Supplementary Note: Sequential mutations in a minibinder against DNA polymerase III subunit chi

The target was DNA polymerase III subunit chi from Comamonas; the binder was a 65-residue minibinder.

Target sequence: MPSIAFHFNAPDKLDYACRFIRKALRHDARVTVVAPMDRLRALSGRLWKFAGHEFLAHAVYGDDAQLFALAPVHLVEQAMHSSYHEVLLHLGEYMPEGLEAFDRVVEVVSSFDEEDRAQARQRWRAYQQAGYQIERFDLVLKEGPSA
Starting binder sequence: DKEREQYQELLLLQLKYAIKLEIDEGFEKVLRVYYKNFGDSTNKEKIKILKELIKEFEEKKRARQ

This is the structural model for those sequences.
């Protein structure tokens, strides 16, 4: 049964996702990112450019099966497409299906986008009603990784 | 060891992927990371694959100009 972590007040959700992925990879963790394809493509573009001298290796489901099999970061529309069950980084609108297979689920909430914040409250209530343990982190009070 | 060999293969696949998606700056970045980690590699098959990827990259980049 996964633990759920909500990270609030992200000024740039995709930048936070890149910083989260870099940290996870430095700890040899594998990451499944669940989002709509347009968001996954935007994240992939950010990952290619992120961190100057580091490369955050990743694969979008459907692009190249050999790369997907080896990449430590899976970008998928549905959690079921990834065999990695350590961390689900959620960047979609609705509570993801198949989250029960994961050790952790990470949610990111915009500091300014009211629709995003409203959708996040709906997911919070859904997690709560399903009986998940939820932890809250305020990103305004946390130092993020340096660029 | 096996993890290092998998990482080398991963980087070669990522180079191939960058060519397919026409991400030129991404290819160059992964290539730099490759040389930093595997520049001293004596694996003849992987050296051949790398050279073929670089040739393909340069040809496709030129064709788009």
């Amino acid at each position: 049964m996964p633990s759920i972590a909500f990270h609030f007040n992200a000024p740039d959700k995709l930048d936070y996702a890149c910083r989260f992925i870099r940290k996870a990879l430095r700890h040899d963790a594998r990451v499944t990112v669940v989002a709509p394809m347009d968001r996954l493509r935007a994240l992939s573009g950010r990952l290619w450019k992120f961190a100057g001298h580091e490369f955050l290796a990743h694969a979008v489901y459907g692009d190249d099966a050999q790369l997907f099999a080896l990449a430590p970061v899976h970008l998928v529309e549905q959690a079921m497409h990834s065999s990695y069950h350590e961390v689900l980084l959620h960047l979609g609108e609705y509570m993801p299906e198949g989250l029960e297979a994961f050790d952790r689920v990470v949610e990111v909430v915009s500091s300014f986008d009211e629709e995003d914040r409203a959708q996040a409250r709906q997911r919070w209530r859904a997690y709560q009603q399903a009986g998940y343990q939820i932890e809250r982190f305020d990103l305004v009070l946390k130092e993020g990784p340096s660029a | 060891d096996k993890e290092r060999e998998q990482y080398q293969e991963l980087l070669l696949l990522q180079l191939k992927y960058a060519i397919k998606l026409e991400i030129d700056e991404g290819f160059e970045k992964v290539l730099r990371v490759y040389y930093k980690n595997f520049g001293d590699s004596t694996n003849k098959e992987k050296i051949k694959i790398l050279k073929e990827l670089i040739k393909e990259f340069e040809e496709k980049k030129r064709a788009r100009q």

The structures and binding outcomes described here were all computed by a predictive model, not measured, and whether any of these designs really binds is unknown.

Design 1. Following Leu13Val in helix 1 of the binder, the complex with the target was predicted to be less stable. In the baseline, here the starting design, Leu13 packed against target residues Gln66 and Leu67. Val13 kept both contacts and also reached target Leu70, while the binder's Tyr17 gained a contact with target Asp64. The contacts therefore do not account for the loss; the shorter side chain may simply have filled this site less well. Leu13 was retained.

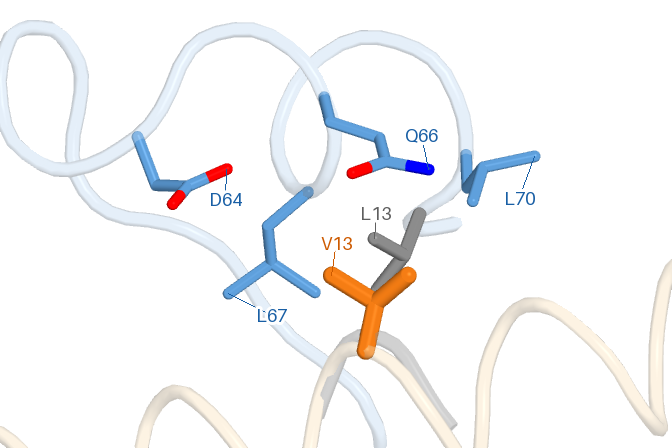
Close-up of Leu13Val, with the old side chain in gray, the new one in orange, and target residues Asp64, Gln66, Leu67 and Leu70 in blue. Only one of the repeated predictions is pictured each time, with dashes for its possible hydrogen bonds; some don't hold up in repeat predictions, and the text doesn't count them.

Design 2. When Tyr17His/Ala18Val was introduced in helix 1, the predicted verdict for binding was impairment. Tyr17 of the baseline had packed on target Trp48, Asp63 and Leu67 and hydrogen-bonded to Asp63. His17 kept only the packing on Asp63 and Leu67. Val18, like Ala18 before it, lay against target Trp48. Binder Leu10 also lost target Ala57, although Leu11 gained Phe55 and Lys29 gained a hydrogen bond to the backbone of Gly52. The missing hydrogen bond and Trp48 contact at position 17 probably contributed, but the pair was not separated here. Neither mutation was kept.

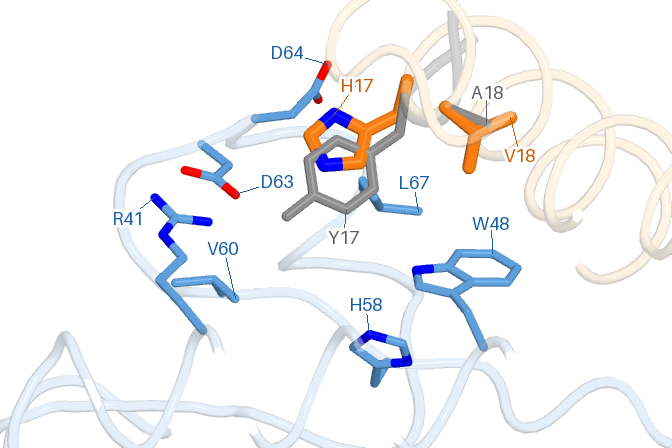
Close-up of Tyr17His/Ala18Val, with target residues including Trp48, Asp63, Asp64 and Leu67.

Design 3. In simulations of the complex with the target, the Leu10Phe variant was predicted to bind far less favorably than the baseline. Leu10, in helix 1, had packed on target Ala57, Leu70 and Ala71. Phe10 held all three and added Phe55 and Leu67, so the prediction worsened sharply even as the contacts multiplied. A plausible inference is that the larger aromatic ring was too bulky for a site that leucine already filled. The baseline kept Leu10.

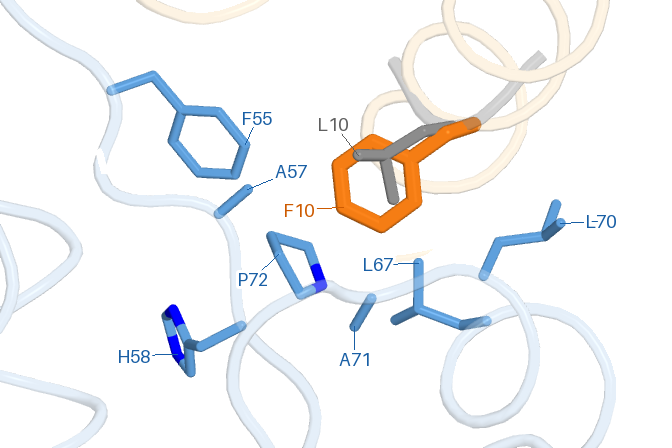
Close-up of Leu10Phe, with target residues including Phe55, Ala57, Leu67, Leu70 and Ala71.

Design 4. Following Gln6Asp/Glu9Thr near the start of helix 1, the complex with the target was predicted to be more stable. Residue 6 lay at the margin of the interface, with only a marginal contact to target Leu70 both before and after the change. Residue 9 packed on the same leucine as Glu9 and again as Thr9. The contact pattern was thus unchanged and does not explain the gain. One possibility is that an uncharged side chain suited the hydrophobic Leu70 better than glutamate did, but the two mutations were made together and their shares are unknown. Both were carried forward, and Asp6/Thr9 became part of the baseline.

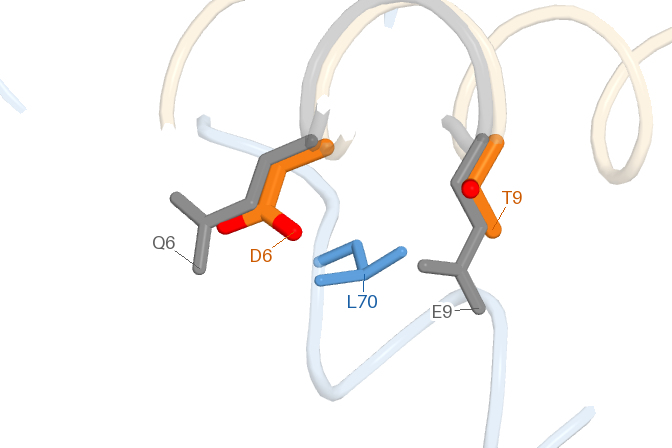
Close-up of Gln6Asp/Glu9Thr, with target residue Leu70.

Design 5. When Val33Ser was introduced in helix 2, the predicted verdict for binding was impairment. Val33 had been a peripheral residue, only lightly touching target His53 and Phe55. Ser33 made no lasting contact with the target, and the nearby Lys29 of the binder lost its hydrogen bond to the backbone of target Glu54. The small, polar serine probably gave up a modest hydrophobic contribution at this edge. Val33 was retained.

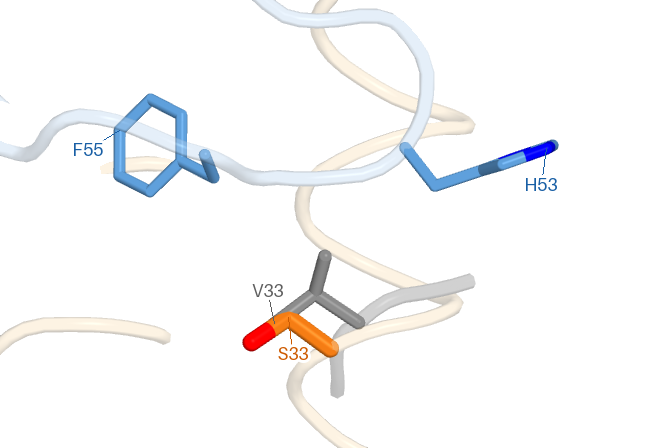
Close-up of Val33Ser, with target residues His53 and Phe55.

Design 6. In simulations of the complex with the target, the Leu13Tyr variant was predicted to bind about as favorably as the baseline. Leu13 packed on target Gln66 and Leu67; Tyr13 preserved both contacts and added Leu70. The extra contact brought no predicted advantage, but neither did the larger aromatic side chain carry a penalty. This suggests that position 13 had room for more bulk than leucine provides. The baseline was left unchanged, with Leu13.

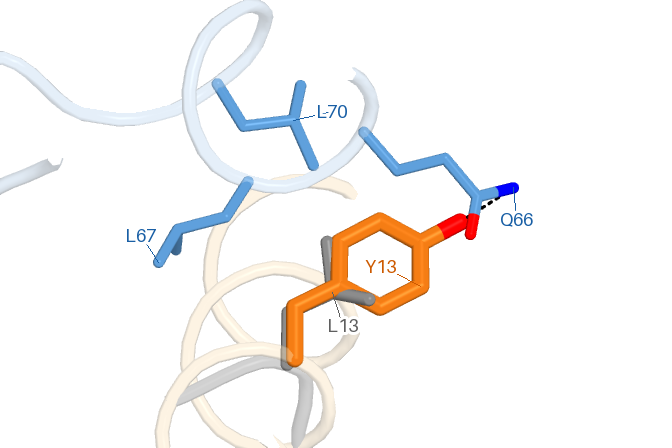
Close-up of Leu13Tyr, with target residues Gln66, Leu67 and Leu70.

Design 7. Following Leu15Met in helix 1, the complex with the target was predicted to be about equally stable. Neither Leu15 nor Met15 made a lasting contact with the target. The exchange also replaced one flexible hydrophobic side chain with another of similar size, so a neutral result is unsurprising. Leu15 stayed in the baseline.

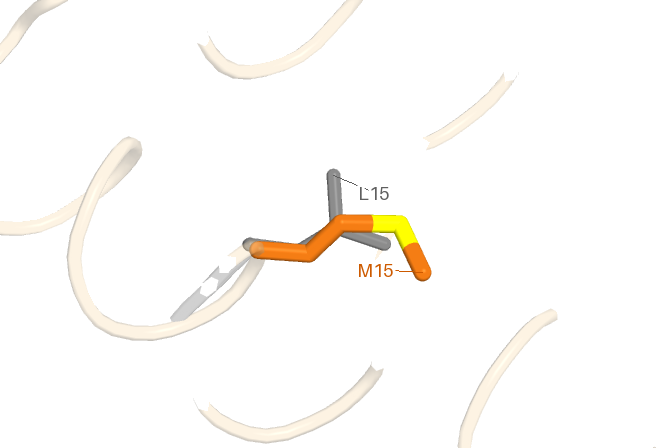
Close-up of Leu15Met, where no target residue is close enough to be drawn.

Design 8. When Ala18Thr was introduced in helix 1, the predicted verdict for binding was impairment. Ala18 packed on target Trp48, and Thr18 did the same. Elsewhere, binder Leu11 gained target Phe55 and Lys29 gained a hydrogen bond to the backbone of Gly52, while Leu10 lost Ala57. Threonine is larger than alanine, and the likely reading is that little space was available beside the Trp48 ring. Ala18 was retained.

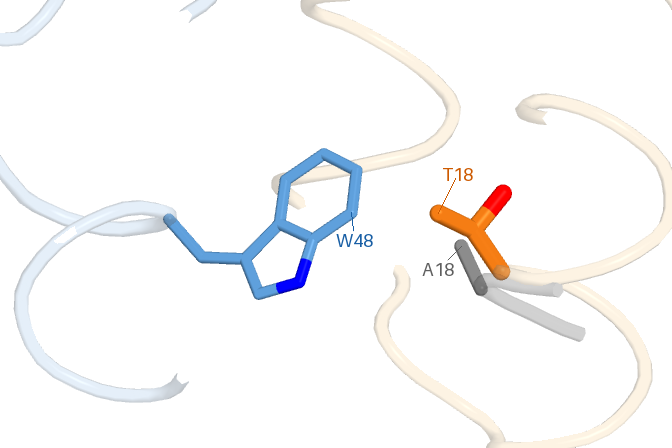
Close-up of Ala18Thr, with target residue Trp48.

Design 9. In simulations of the complex with the target, the Ala18Leu variant was predicted to bind far less favorably than the baseline. Leu18 still packed on target Trp48, as Ala18 had, but its neighbors suffered. Binder Tyr17 and Ile23 both lost their contacts with Trp48, and Gln14 lost its hydrogen bond to the backbone of target His58. New contacts from Leu11 to Phe55 and from Lys29 to the backbone of Gly52 did not compensate. The bulk of leucine probably displaced the side chains that shared the tryptophan with residue 18. The baseline kept Ala18.

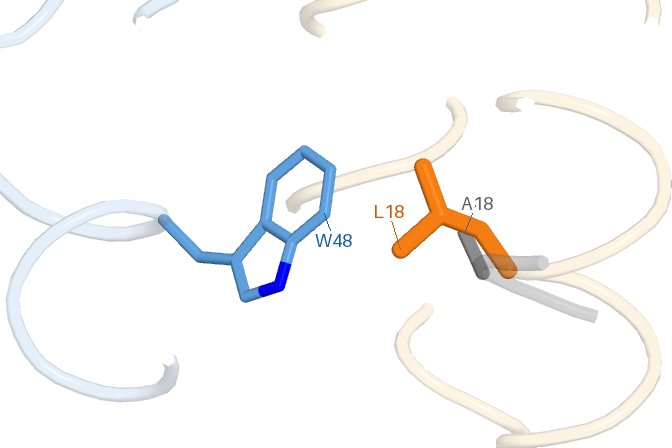
Close-up of Ala18Leu, with target residue Trp48.

Design 10. Following Leu21Gly in helix 1, the complex with the target was predicted to be about equally stable. Residue 21 had no lasting contact with the target as leucine, and none as glycine, which is consistent with the absence of an effect. Glycine generally weakens helices, however, so a neutral binding prediction should not be read as evidence that the binder itself would fold equally well. Leu21 was retained.

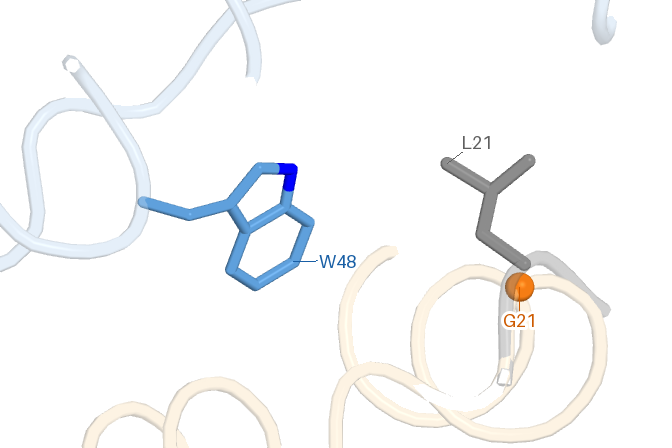
Close-up of Leu21Gly, with target residue Trp48.

Design 11. When Ile23His/Ser41Asp was introduced, the predicted verdict for binding was impairment. Both residues were in loops of the binder, but only residue 23 met the target: Ile23 packed on Trp48, and so did His23. Residue 41 had no lasting target contact in either form. The more polar histidine may have suited the tryptophan surface less well than isoleucine, although the contribution of Ser41Asp was not isolated. Neither mutation entered the baseline.

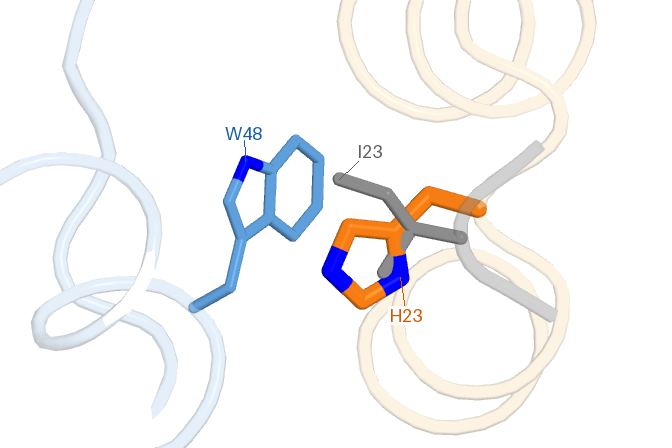
Close-up of Ile23His from the Ile23His/Ser41Asp design, with target residue Trp48.

Design 12. In simulations of the complex with the target, the Gly26Ile variant was predicted to bind far less favorably than the baseline. Gly26, in helix 2, had only grazed target Trp48. Ile26 packed firmly on it, but binder Ala18 lost its own contact with the same tryptophan. The large new side chain probably crowded a place where the two helices needed to stay close to Trp48. Gly26 was retained.

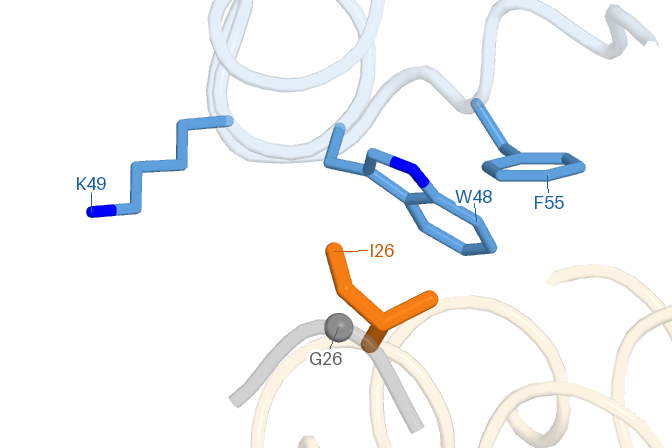
Close-up of Gly26Ile, with target residues Trp48, Lys49 and Phe55.

Design 13. Following Leu10Val/Leu13Met in helix 1, the complex with the target was predicted to be much less stable. Val10 kept target Leu70 but lost Ala57 and Ala71, whereas Met13 kept Gln66 and Leu67 and added Leu70. Binder Thr9 no longer packed on Leu70, and binder Glu3 came close to target Asp28, which carries the same negative charge. Leu11 gained Phe55, and Lys29 gained a hydrogen bond to the backbone of Lys49. The shorter valine's lost contacts offer a plausible reason, but the two mutations were not tested apart. The baseline kept both leucines.

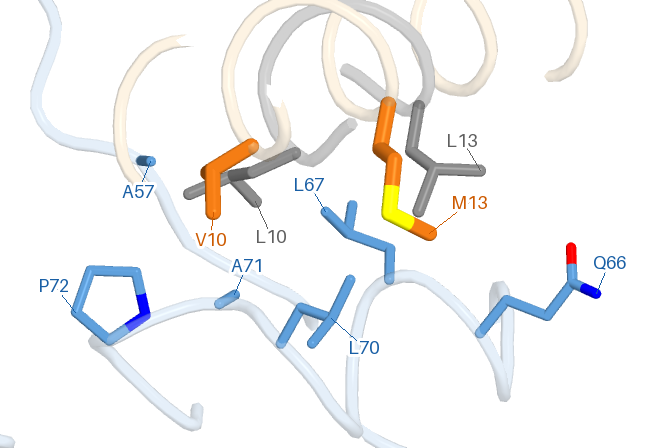
Close-up of Leu10Val/Leu13Met, with target residues including Ala57, Gln66, Leu67, Leu70 and Ala71.

Design 14. When Ala18Leu/Val33Ser was introduced, the predicted verdict for binding was marked impairment. Leu18 packed on target Trp48, but binder Tyr17 lost that residue and Leu10 lost Ala57. Ser33 packed on target Phe55, where Val33 had made only light contact with His53 and Phe55. Lys29 exchanged a hydrogen bond to the backbone of Glu54 for one to that of Gly52, and Leu11 gained Phe55. Each mutation had also been predicted to be unfavorable alone, Ala18Leu strongly so, and excess bulk at position 18 again seems a likely cause. Neither was adopted.

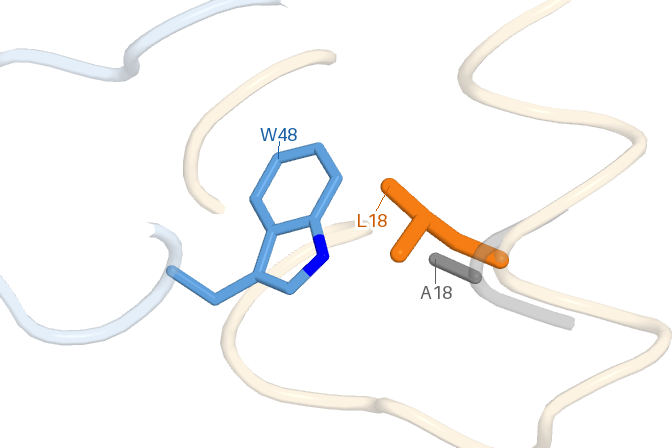
Close-up of Ala18Leu from the Ala18Leu/Val33Ser design, with target residue Trp48.

Design 15. In simulations of the complex with the target, the Ile23Val/Val30Ile variant was predicted to bind far less favorably than the baseline. Val23, in the loop, still packed on target Trp48, and Ile30, in helix 2, still packed on Trp48 and Phe55. The recorded loss was at binder Tyr17, which no longer touched Trp48. These small changes in hydrophobic size may have disturbed the packing around the tryptophan, but the contacts only partly explain so large an effect, and neither mutation can be singled out. Ile23 and Val30 were retained.

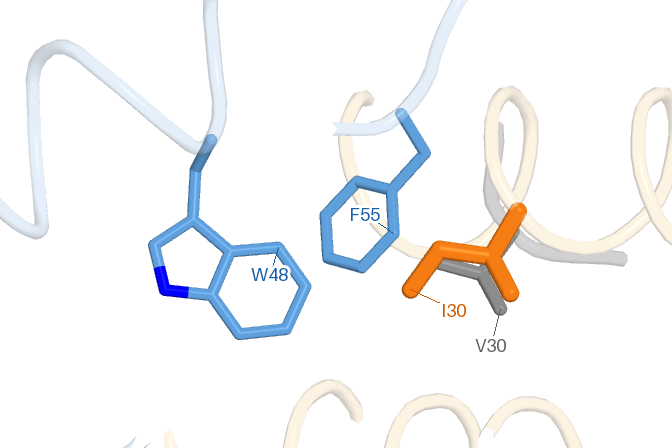
Close-up of Val30Ile from the Ile23Val/Val30Ile design, with target residues Trp48 and Phe55.

Design 16. Following Leu10Phe/Ile23Arg, the complex with the target was predicted to be much less stable. Phe10 kept target Ala57, Leu70 and Ala71 and added Leu67 and Pro72. Arg23 still packed on Trp48 but lay close to target Lys49, another positive charge. Binder Lys29 lost its hydrogen bond to the backbone of Glu54. Charge repulsion at position 23 and excess bulk at position 10 could both have contributed; Leu10Phe had already been strongly unfavorable alone. Neither mutation was carried forward.

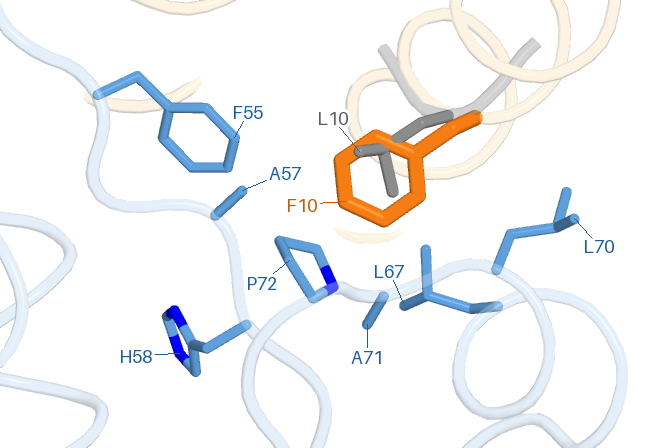
Close-up of Leu10Phe from the Leu10Phe/Ile23Arg design, with target residues including Phe55, Ala57, Leu67, Leu70, Ala71 and Pro72.

Design 17. When Tyr17Gln was introduced in helix 1, the predicted verdict for binding was improvement. Tyr17 had packed on target Trp48, Asp63 and Leu67 and hydrogen-bonded to Asp63. Gln17 gave up the packing on Asp63 but kept the other two residues and the hydrogen bond. A smaller, uncharged polar side chain therefore seems to have met the needs of this site without an aromatic ring. Gln17 was carried forward into the baseline.

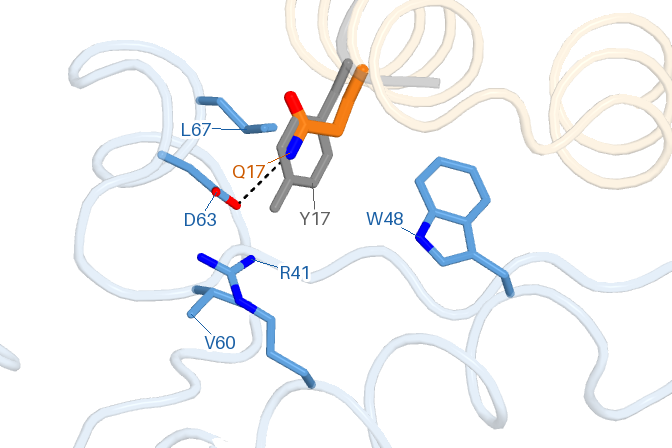
Close-up of Tyr17Gln, with target residues including Trp48, Asp63 and Leu67.

The best design overall was the one carrying Gln6Asp, Glu9Thr and Tyr17Gln, and it was predicted to bind far more favorably than the starting design.

Final binder sequence: DKEREDYQTLLLLQLKQAIKLEIDEGFEKVLRVYYKNFGDSTNKEKIKILKELIKEFEEKKRARQ

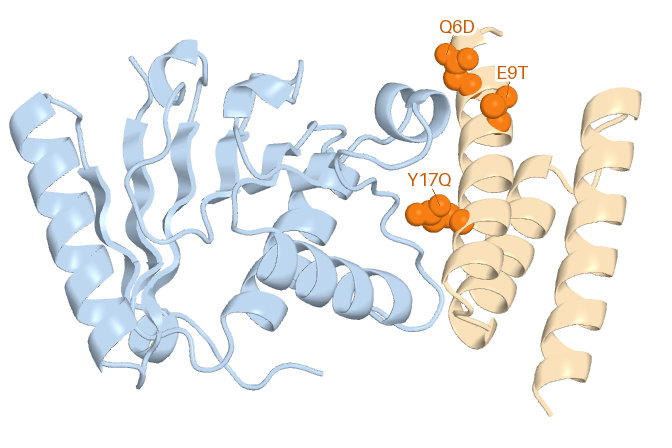
The whole final complex, with the target in pale blue, the binder in pale orange, and the side chains that differ from the start as orange spheres.

What this target wants from a binder, according to these predictions, is a closely fitted hydrophobic helix with a few well-placed polar groups. Target Trp48 was the center of one half of the interface. The predictions favored a small residue, alanine, at position 18 beside it: threonine was unfavorable and leucine strongly so. Gly26 likewise should stay small. Isoleucine at position 23 and valine at position 30 were the best choices seen, but their replacements were tested only in combinations, so that preference is less certain.

In the other half, leucine was favored at position 10, against target Ala57, Leu70 and Ala71. Phenylalanine was strongly unfavorable there, and valine failed in a paired design. Position 13, over Gln66 and Leu67, was more tolerant: leucine and tyrosine were predicted to be equivalent, valine was worse, and methionine was not tested alone. Thr9, together with Asp6, was favored near Leu70, though the source of that gain remains unresolved.

Polar groups were useful where they had a partner. Glutamine at position 17 combined packing on Trp48 and Leu67 with a hydrogen bond to Asp63, and Gln14 and Lys29 supplied hydrogen bonds to the target backbone. Val33 was worth keeping at the edge. The predictions advise against adding bulk around Trp48 or at position 10, and suggest caution about positive charge near target Lys49. They also warn against judging a mutation by added contacts alone, since several unfavorable variants gained them.